Side-chain swaps in a minibinder against an archaeal methyltransferase domain

A protein surface rich in lysine and arginine poses a chemical problem: its charges are flexible and well hydrated, and a partner must compete with water for them while also accommodating the nonpolar groups nearby. Such a site, on a methyltransferase domain-containing protein from unclassified Theionarchaea, was the target of an 89-residue minibinder. Nothing was measured; every statement about binding was inferred from predicted structures.

The target sequence, possibly one domain of the protein, was: MYVIKMILYSTDEQITKKRWDEIHRNKKEIMEVDESIPEIVEIFKEKNVKRVLDLGCGSGRHTIHLAQQGFDVYGIDISTEGIKRVTQRLTQMGLHATITSGSIYRNLPYGSNFFDAIISVKVIHHGRIENIRKAIKEMERVLKPKGVIFLSVRKRAARKTLPYKQIAPRTYIKQEGIEKDIVHYLFTKKLLKNEFENFRIHHLWVDSHNYYCLLAEKPEK

The starting binder was: QRNFGKKTAGELRAQAIEDIKFVRERIKELDDPAFAEKAKQFVQRVDAVEKQLKAAGAKDKEKYSDIVDELDDIKFDLIEALDQLKAAQ

Backbone model:
Amino acid sequence: MYVIKMILYSTDEQITKKRWDEIHRNKKEIMEVDESIPEIVEIFKEKNVKRVLDLGCGSGRHTIHLAQQGFDVYGIDISTEGIKRVTQRLTQMGLHATITSGSIYRNLPYGSNFFDAIISVKVIHHGRIENIRKAIKEMERVLKPKGVIFLSVRKRAARKTLPYKQIAPRTYIKQEGIEKDIVHYLFTKKLLKNEFENFRIHHLWVDSHNYYCLLAEKPEK
Amino acid sequence: QRNFGKKTAGELRAQAIEDIKFVRERIKELDDPAFAEKAKQFVQRVDAVEKQLKAAGAKDKEKYSDIVDELDDIKFDLIEALDQLKAAQ
């Protein structure tokens, strides 16, 4: 008789999984690559990047694009519906990527110094700051020295209405829309720089959709 | 070549000037005595930012970017305060 090790997700992780499973089951996710990804791919090619992690890959818009570009792609996401969809699409397109089910706020199932690069587009801000810090430490661990990270996170900005309920400093529960009930940590530029202090930040900018974008490098020791 | 973020130092400085004007006008809307202390705190925050703006060098794109980002955070807090005032009325 096998003892099956159950993964016990936090309440926040369970809600996030439920919402993203619903979005992916109903095919309501964005399937176009993020506006920054074409230039990030060129940077990866210039740096001779081979192995890339798509951290929070969802239904695989970036995973599929990276696989098409010839990278050795790994993806991890909490949504089993998203993983089902990226896996089906990879098979249908004759592409390969290594896809794992799991939370980005837990120990990642990879060895230290394994990836040349990581992408995480509109992902890590969907958690409390202590979980985001765990994810950043794990990204640093699995990334090779001189490896690069591209990520984007939601910027706190003024709104006509308050679509959020504050539950801790800078930490909100979205009250309406497609991401309703999901925890959001809303960064400033200063806060994002502080959380990535162990990396060399090459660029930090705001994209056309008002997200902070970060390109950073793990130091050579 | 690689130009992440489109705005120049001049454009960011101009944006900061406009944002300061906007915030100062909206602070005047906190005219209920119950919000007087909060309004005073907003004025102090904007005054500090304006001092940083005046001290910044003409080509200091990073400093102007930091100032614009701080003004965005002040705007968020100010809108929340104005919503609280409306709810109290």
């Amino acid at each position: 008789m096998y003892v099956i090790k159950m993964i016990l997700y936090s309440t926040d992780e369970q809600i996030t999984k439920k919402r993203w499973d619903e979005i992916h089951r109903n095919k309501k996710e964005i399937m176009e690559v993020d506006e920054s990804i074409p230039e990030i791919v060129e940077i990866f090619k210039e740096k001779n990047v081979k192995r890339v992690l798509d951290l929070g890959c969802g239904s695989g818009r970036h995973t599929i694009h990276l696989a098409q570009q010839g990278f050795d792609v790994y993806g991890i996401d909490i949504s089993t519906e998203g993983i089902k969809r990226v896996t089906q699409r990879l098979t249908q397109m004759g592409l390969h990527a290594t896809i794992t089910s799991g939370s980005i706020y837990r120990n990642l199932p990879y060895g230290s110094n394994f990836f040349d690069a990581i992408i995480s587009v509109k992902v890590i801000h969907h958690g409390r700051i202590e979980n985001i810090r765990k994810a950043i430490k794990e990204m640093e661990r699995v990334l090779k020295p001189k490896g690069v990270i591209f990520l984007s996170v939601r910027k706190r900005a003024a709104r006509k209405t308050l679509p959020y309920k504050q539950i801790a400093p800078r930490t909100y529960i979205k009250q309406e829309g497609i991401e309703k009930d999901i925890v959001h940590y809303l960064f400033t530029k200063k806060l994002l720089k502080n959380e990535f202090e162990n990396f060399r930040i090459h660029h930090l900018w705001v994209d056309s959709h008002n997200y902070y974008c970060l390109l950073a490098e793990k130091p050579e020791k | 070549q690689r130009n992440f973020g489109k705005k120049t130092a001049g454009e960011l400085r101009a944006q900061a000037i406009e944002d300061i004007k906007f915030v100062r006008e909206r602070i005047k809307e906190l005219d209920d005595p119950a919000f007087a202390e909060k309004a005073k705190q907003f004025v102090q925050r904007v005054d500090a930012v304006e001092k940083q703006l005046k001290a910044a060098g003409a080509k200091d794109k990073e400093k102007y970017s930091d100032i614009v980002d701080e003004l965005d955070d002040i705007k968020f807090d100010l809108i929340e305060a104005l919503d609280q005032l409306k709810a109290a009325q």

The binder's third helix lay against target loops bearing Lys155, Arg156 and Lys189, while its N-terminal loop reached the target's Glu39, Ile43 and Trp205. Each step was made from, and compared with, the best design so far. Below, swapped residues always belong to the binder, and the partners they touch to the target.

The first step combined Ser65→Asn and Ile79→Val in the third helix, where the serine hydrogen-bonded to Lys189 and the isoleucine grazed Ala158. The pair was predicted to be deleterious and was dropped. Neither new residue held a steady contact, and the binder's Glu62 lost its salt bridge to Lys193, suggesting a looser hold around these lysines.

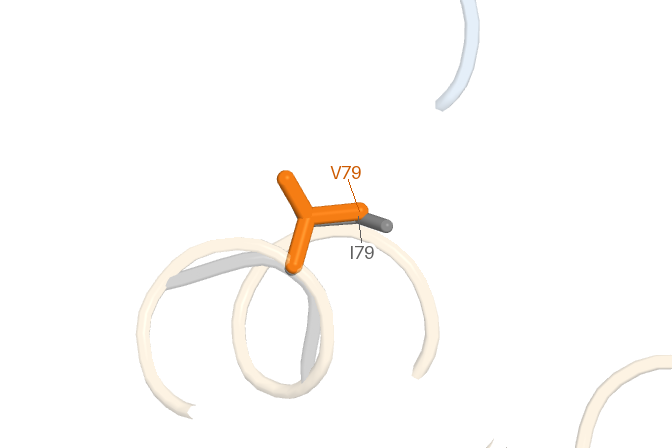
Ile79→Val, with the old binder laid onto the new pose and no target residue near enough to draw; close-ups show old side chains gray, new ones orange and target residues blue. Only one of the repeated predictions is pictured each time, with dashes for its possible hydrogen bonds; some don't hold up in repeat predictions, and the text doesn't count them.

Next came Phe4→Met, Asp72→Ala and Phe76→Leu. In the N-terminal loop, Phe4 rested on Glu39, His203 and Trp205; in the third helix, Asp72 paired with Lys155 and Phe76 lay against Arg156, Ala157, Ala158 and Tyr172. These swaps were also predicted to be deleterious. The binder shifted, Met4 and Ala72 found no lasting partners, and Leu76 touched only Arg156 and Lys160. Losing flat rings and a charge together probably removed too much anchorage.

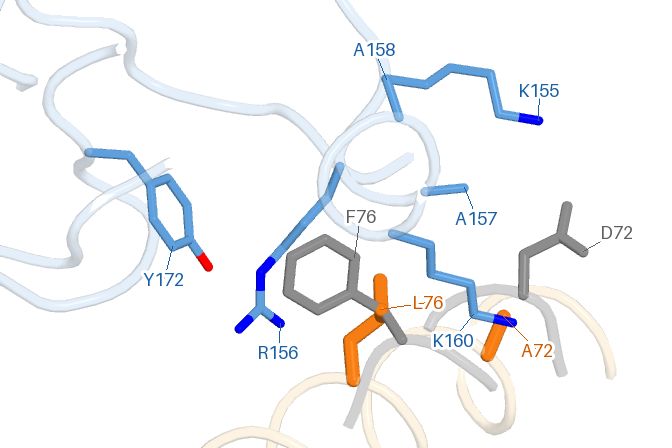
Phe76→Leu and Asp72→Ala beside target Lys155, Arg156, Ala157, Ala158, Lys160 and Tyr172.

Glu62→Ala removed an acid that bridged to Lys189 and Lys193, while Lys75→Tyr replaced a third-helix residue that just brushed Ala158. The predicted effect was strongly deleterious. No reliable binding arrangement emerged, so the lost charge and the added bulk both remained possible causes.

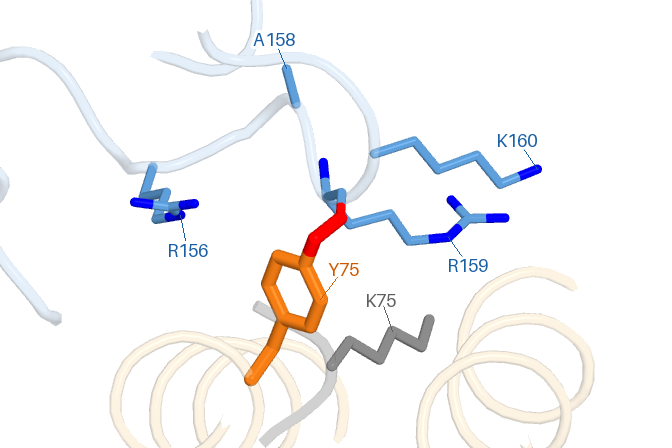
Lys75→Tyr near target Arg156, Ala158, Arg159 and Lys160.

The fourth step paired Gly5→Leu, at a loop position marginally touching Trp205, with Ile79→Val, again at the edge of Ala158. This combination was predicted to be beneficial and became the best design so far. Leu5 still only skimmed Trp205, but Val79 now settled against Thr161 and Leu162. That nonpolar contact may have helped, although the same valine had found no partner in the first step, so its fit evidently depended on context.

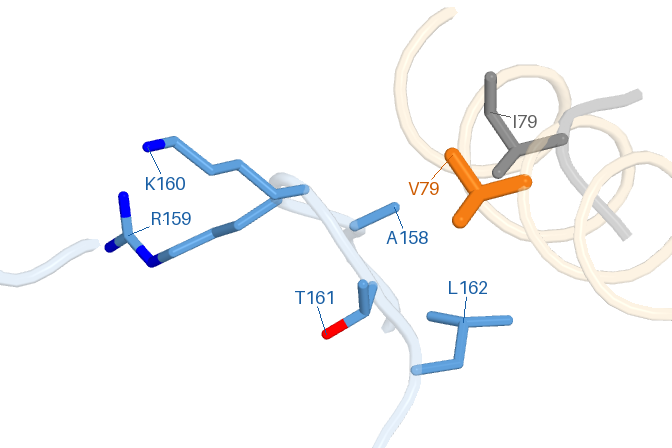
Ile79→Val beside the target loop from Ala158 to Leu162.

Phe4→Ile and Phe76→Val then exchanged rings for branched aliphatic groups. Phe4 had covered Glu39, Ile43, His203 and Trp205, and Phe76 a pocket formed by Arg156, Ala157, Ala158, Leu162, Tyr164, Tyr172 and Leu186. The result was predicted to be strongly deleterious, and the complex could not be modelled with confidence. The smaller side chains presumably could not span these broad, partly aromatic surfaces.

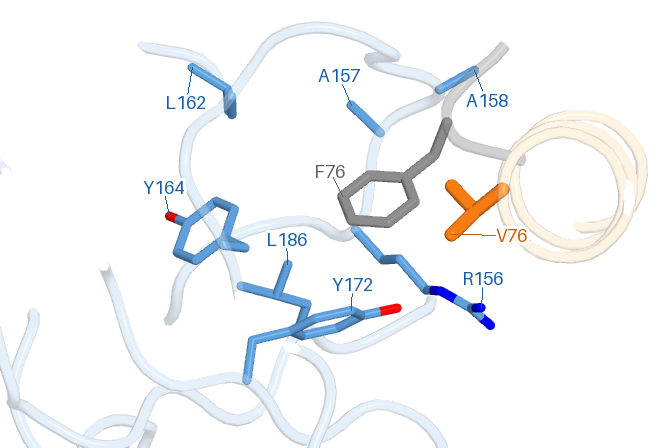
Phe76→Val among target Arg156, Leu162, Tyr164, Tyr172 and Leu186.

The sixth step made Arg2→Tyr, Arg26→Gln and Asp69→Tyr. Arg2 lay on Ile43 and bridged to Glu39 and Glu46; Arg26, in the first helix, scarcely reached Lys160; Asp69 paired with Lys155, touched Lys189 and hydrogen-bonded to Tyr212. Together they were predicted to be strongly deleterious, leaving no dependable pose. A bulky ring may have crowded the polar niche at position 69, but that swap was not tested alone.

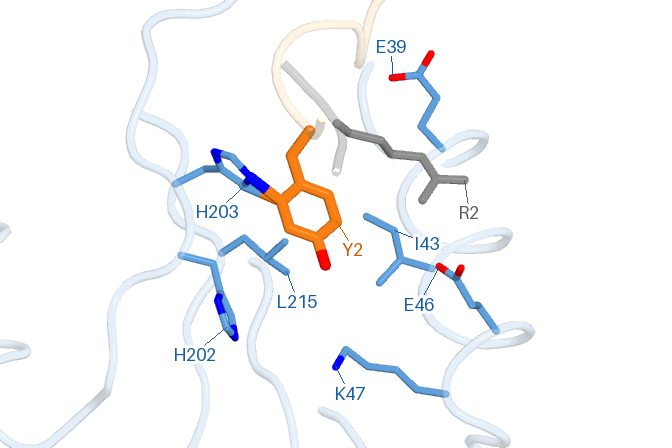
Arg2→Tyr near target Glu39, Ile43, Glu46 and His203.

Phe76→Tyr added a hydroxyl to the ring in the pocket, and Asp83→Met replaced an acid lightly touching Leu162. The prediction was neutral, and neither was retained. Tyr76 kept the same neighbours, while Met83 leaned on Thr161 and Leu162. Either both mattered little or their effects cancelled.

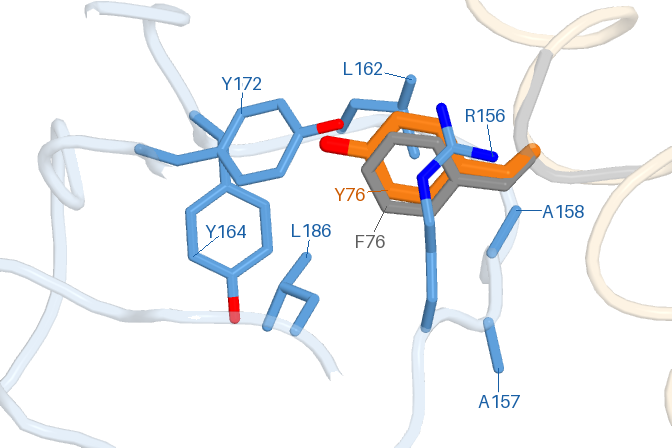
Phe76→Tyr among target Arg156, Leu162, Tyr164, Tyr172 and Leu186.

Glu62→Gln and Asp66→Gln neutralised the acids paired with Lys189, and Phe76→Leu accompanied them in the pocket. This step was predicted to be strongly deleterious, with no credible placement of the binder. Amides cannot form salt bridges and leucine offers less surface than phenylalanine, so separate anchors may have weakened at once.

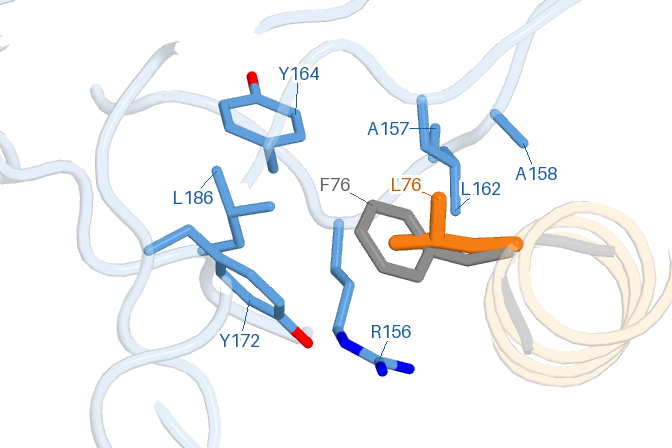
Phe76→Leu, with the variant laid onto the earlier design's pose, near target Arg156, Leu162, Tyr164 and Tyr172.

Asp72→Lys and Asp73→Pro altered the middle of the third helix, where Asp72 paired with Lys155 and Asp73 bridged to Arg156 and Arg170 beside Thr188. A strongly deleterious effect was predicted here too, again without a trustworthy complex. Lysine would face a like charge, and proline tends to break helices; either could have been responsible.

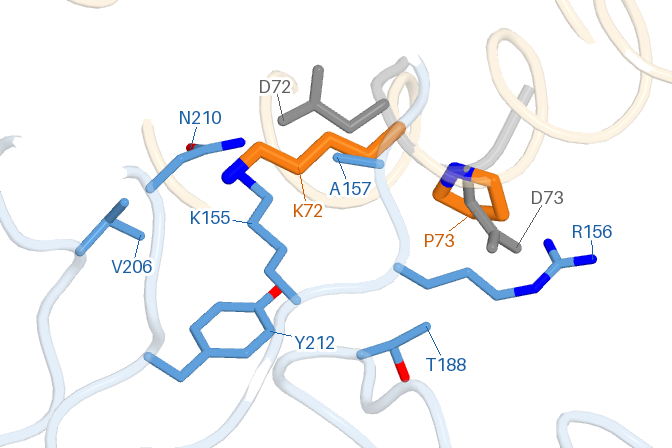
Asp72→Lys and Asp73→Pro, with the variant laid onto the earlier design's pose, near target Lys155, Arg156 and Thr188.

The tenth step introduced Leu5→Asn, at the fringe of Trp205, and Asp69→Asn, whose acid had engaged Lys155, Lys189 and Tyr212. The swaps were predicted to be beneficial and were carried forward. Asn69 hydrogen-bonded to Lys155 and stayed against Tyr212, while Asn5 brushed Trp205 and Val206. The binder's Lys6 also gained a salt bridge to Glu39, and its Arg26 a hydrogen bond to the Lys160 backbone. An amide may be cheaper to bury than a carboxylate, though the gain could equally have arisen elsewhere.

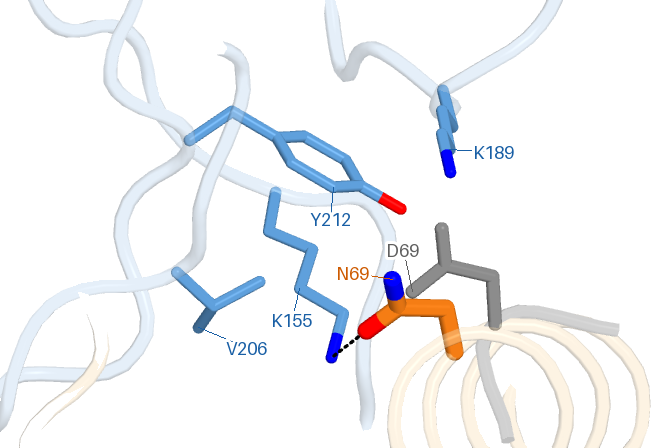
Asp69→Asn among target Lys155, Lys189, Val206 and Tyr212.

Ser65→Gln and Val79→Phe followed. The serine by then had no steady partner, and the valine rested on Lys160, Thr161 and Leu162. Predicted to be beneficial, this pair joined the best design so far. Gln65 reached Val206, Phe79 spread along the loop from Ala158 to Leu162, and the binder's Asn69 gained a hydrogen bond to Tyr212. Both larger side chains plausibly covered surface that the smaller ones had left open.

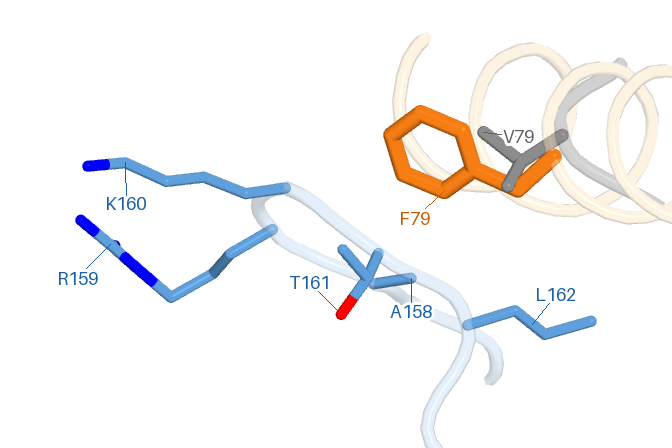
Val79→Phe beside the target loop from Ala158 to Leu162.

Gln15→Arg changed a first-helix residue with no regular contact, and Asp83→Gln one on the margin of Leu162. These were predicted to be neutral and were set aside. Gln83 lay against Leu162 and the binder's Lys7 hydrogen-bonded to the backbone of Val206 and Asp207, but Arg15 approached Arg159, where repulsion may have offset any gain.

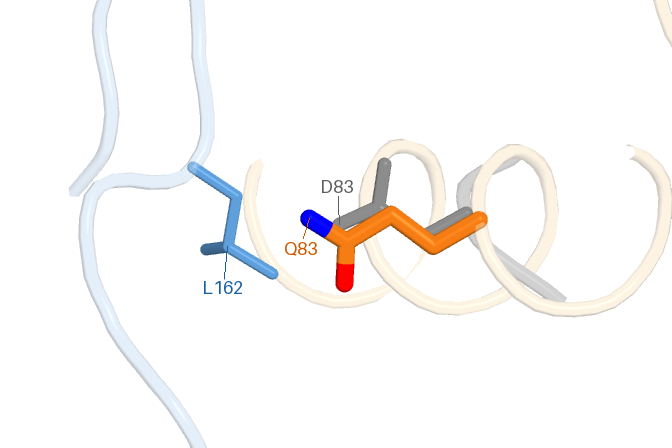
Asp83→Gln beside target Leu162.

The thirteenth step combined Arg2→Tyr, Asp73→Glu and Glu80→Trp. Arg2 touched Ile43 and paired with Glu46; both third-helix acids bridged to Arg156, with Glu80 also against Leu162. The combination was predicted to be beneficial and was adopted. Tyr2 lay across Glu39, Glu42 and Ile43 and hydrogen-bonded to Glu46, the longer Glu73 reached both Arg156 and Arg170, and Trp80 covered Leu162, Tyr164, Gln166 and Tyr172. Broader packing apparently outweighed the lost charges and the loss of Asn69's hydrogen bond to Lys155, though no single swap could be credited. Tyr2, also present in the sixth step, was thus tolerable in this setting.

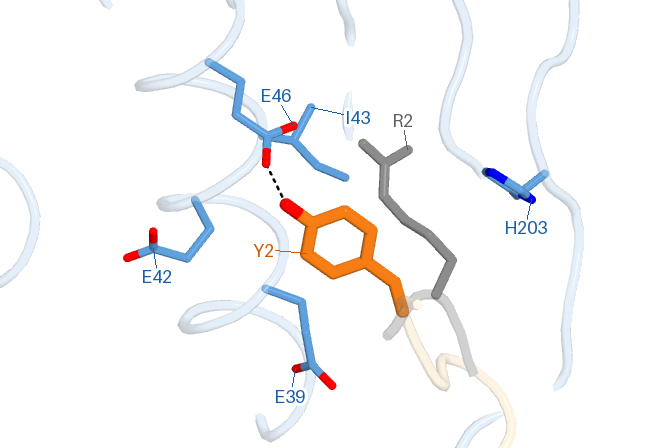
Arg2→Tyr beside target Glu39, Glu42, Ile43, Glu46 and His203.

Asn69→Asp restored the acid beside Lys155 and Tyr212, together with Phe76→Tyr in the pocket between Arg156 and Tyr172. The outcome was predicted to be deleterious. Although Asp69 regained its salt bridge to Lys155, the binder's Trp80 lost Gln166 and Tyr172, and its Asp72 lost a hydrogen bond to Asn210. The added hydroxyl may have disturbed the neighbouring tryptophan, or the returning charge may have been costly to bury.

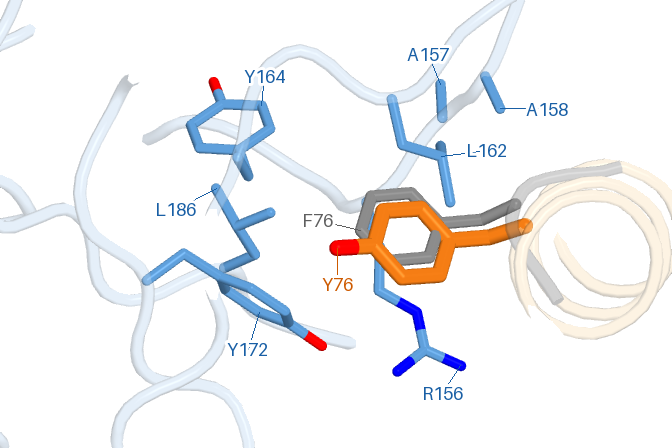
Phe76→Tyr among target Arg156, Leu162, Tyr164, Tyr172 and Leu186.

Phe76→Tyr was also tried with Phe79→Tyr, whose original ring lay on Ala158, Arg159, Lys160 and Leu162. This too was predicted to be deleterious. Tyr76 remained in the pocket, but Tyr79 left the Ala158–Lys160 stretch for Thr161 and a hydrogen bond to the Leu162 backbone, and the binder's Asp72 again lost Asn210. The new bond seemingly did not repay those losses.

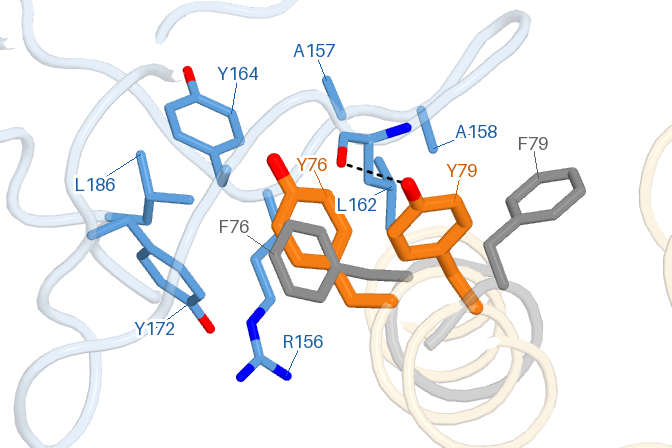
Phe76→Tyr and Phe79→Tyr near target Arg156, Ala158, Leu162, Tyr164 and Tyr172.

The thirteenth step therefore gave the best design overall, with a confidently modelled interface and predicted binding far better than at the start. It carried Arg2→Tyr, Gly5→Asn, Ser65→Gln, Asp69→Asn, Asp73→Glu, Ile79→Phe and Glu80→Trp.

Its sequence was: QYNFNKKTAGELRAQAIEDIKFVRERIKELDDPAFAEKAKQFVQRVDAVEKQLKAAGAKDKEKYQDIVNELDEIKFDLFWALDQLKAAQ

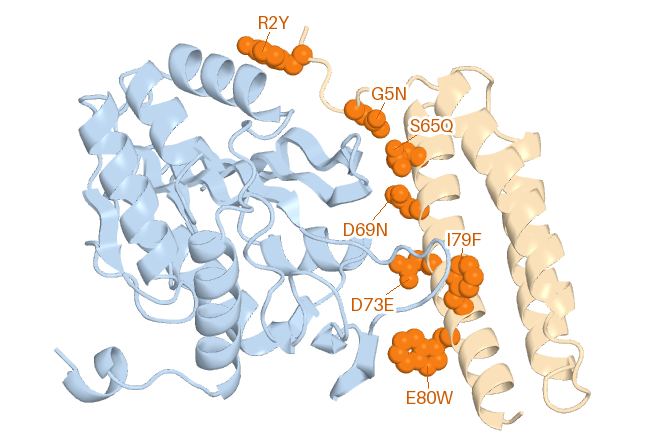
The whole final complex, with the target pale blue, the binder pale orange and side chains that differ from the start as orange spheres.

The predictions favored aromatic packing framed by well-placed acids, although every swap was judged in combination. On the binder's third helix, they favored phenylalanine at 76 and 79 and tryptophan at 80, clustered around the target's Leu162, Tyr164 and Tyr172. Acids at 62 and 66 met the target's Lys189, one at 72 met Lys155, and those at 73 and 77 met Arg156. Amides suited 65 and 69, against the target's Val206 and Tyr212, while the binder's Tyr2 and Phe4 covered the patch around the target's Ile43 and Trp205. Designs fared worse in prediction when they lost the rings at 4 or 76, removed the acids at 62, 66, 72 or 73, or placed tyrosine at 69 or 75, and hydroxyls on the rings at 76 and 79 brought no predicted advantage.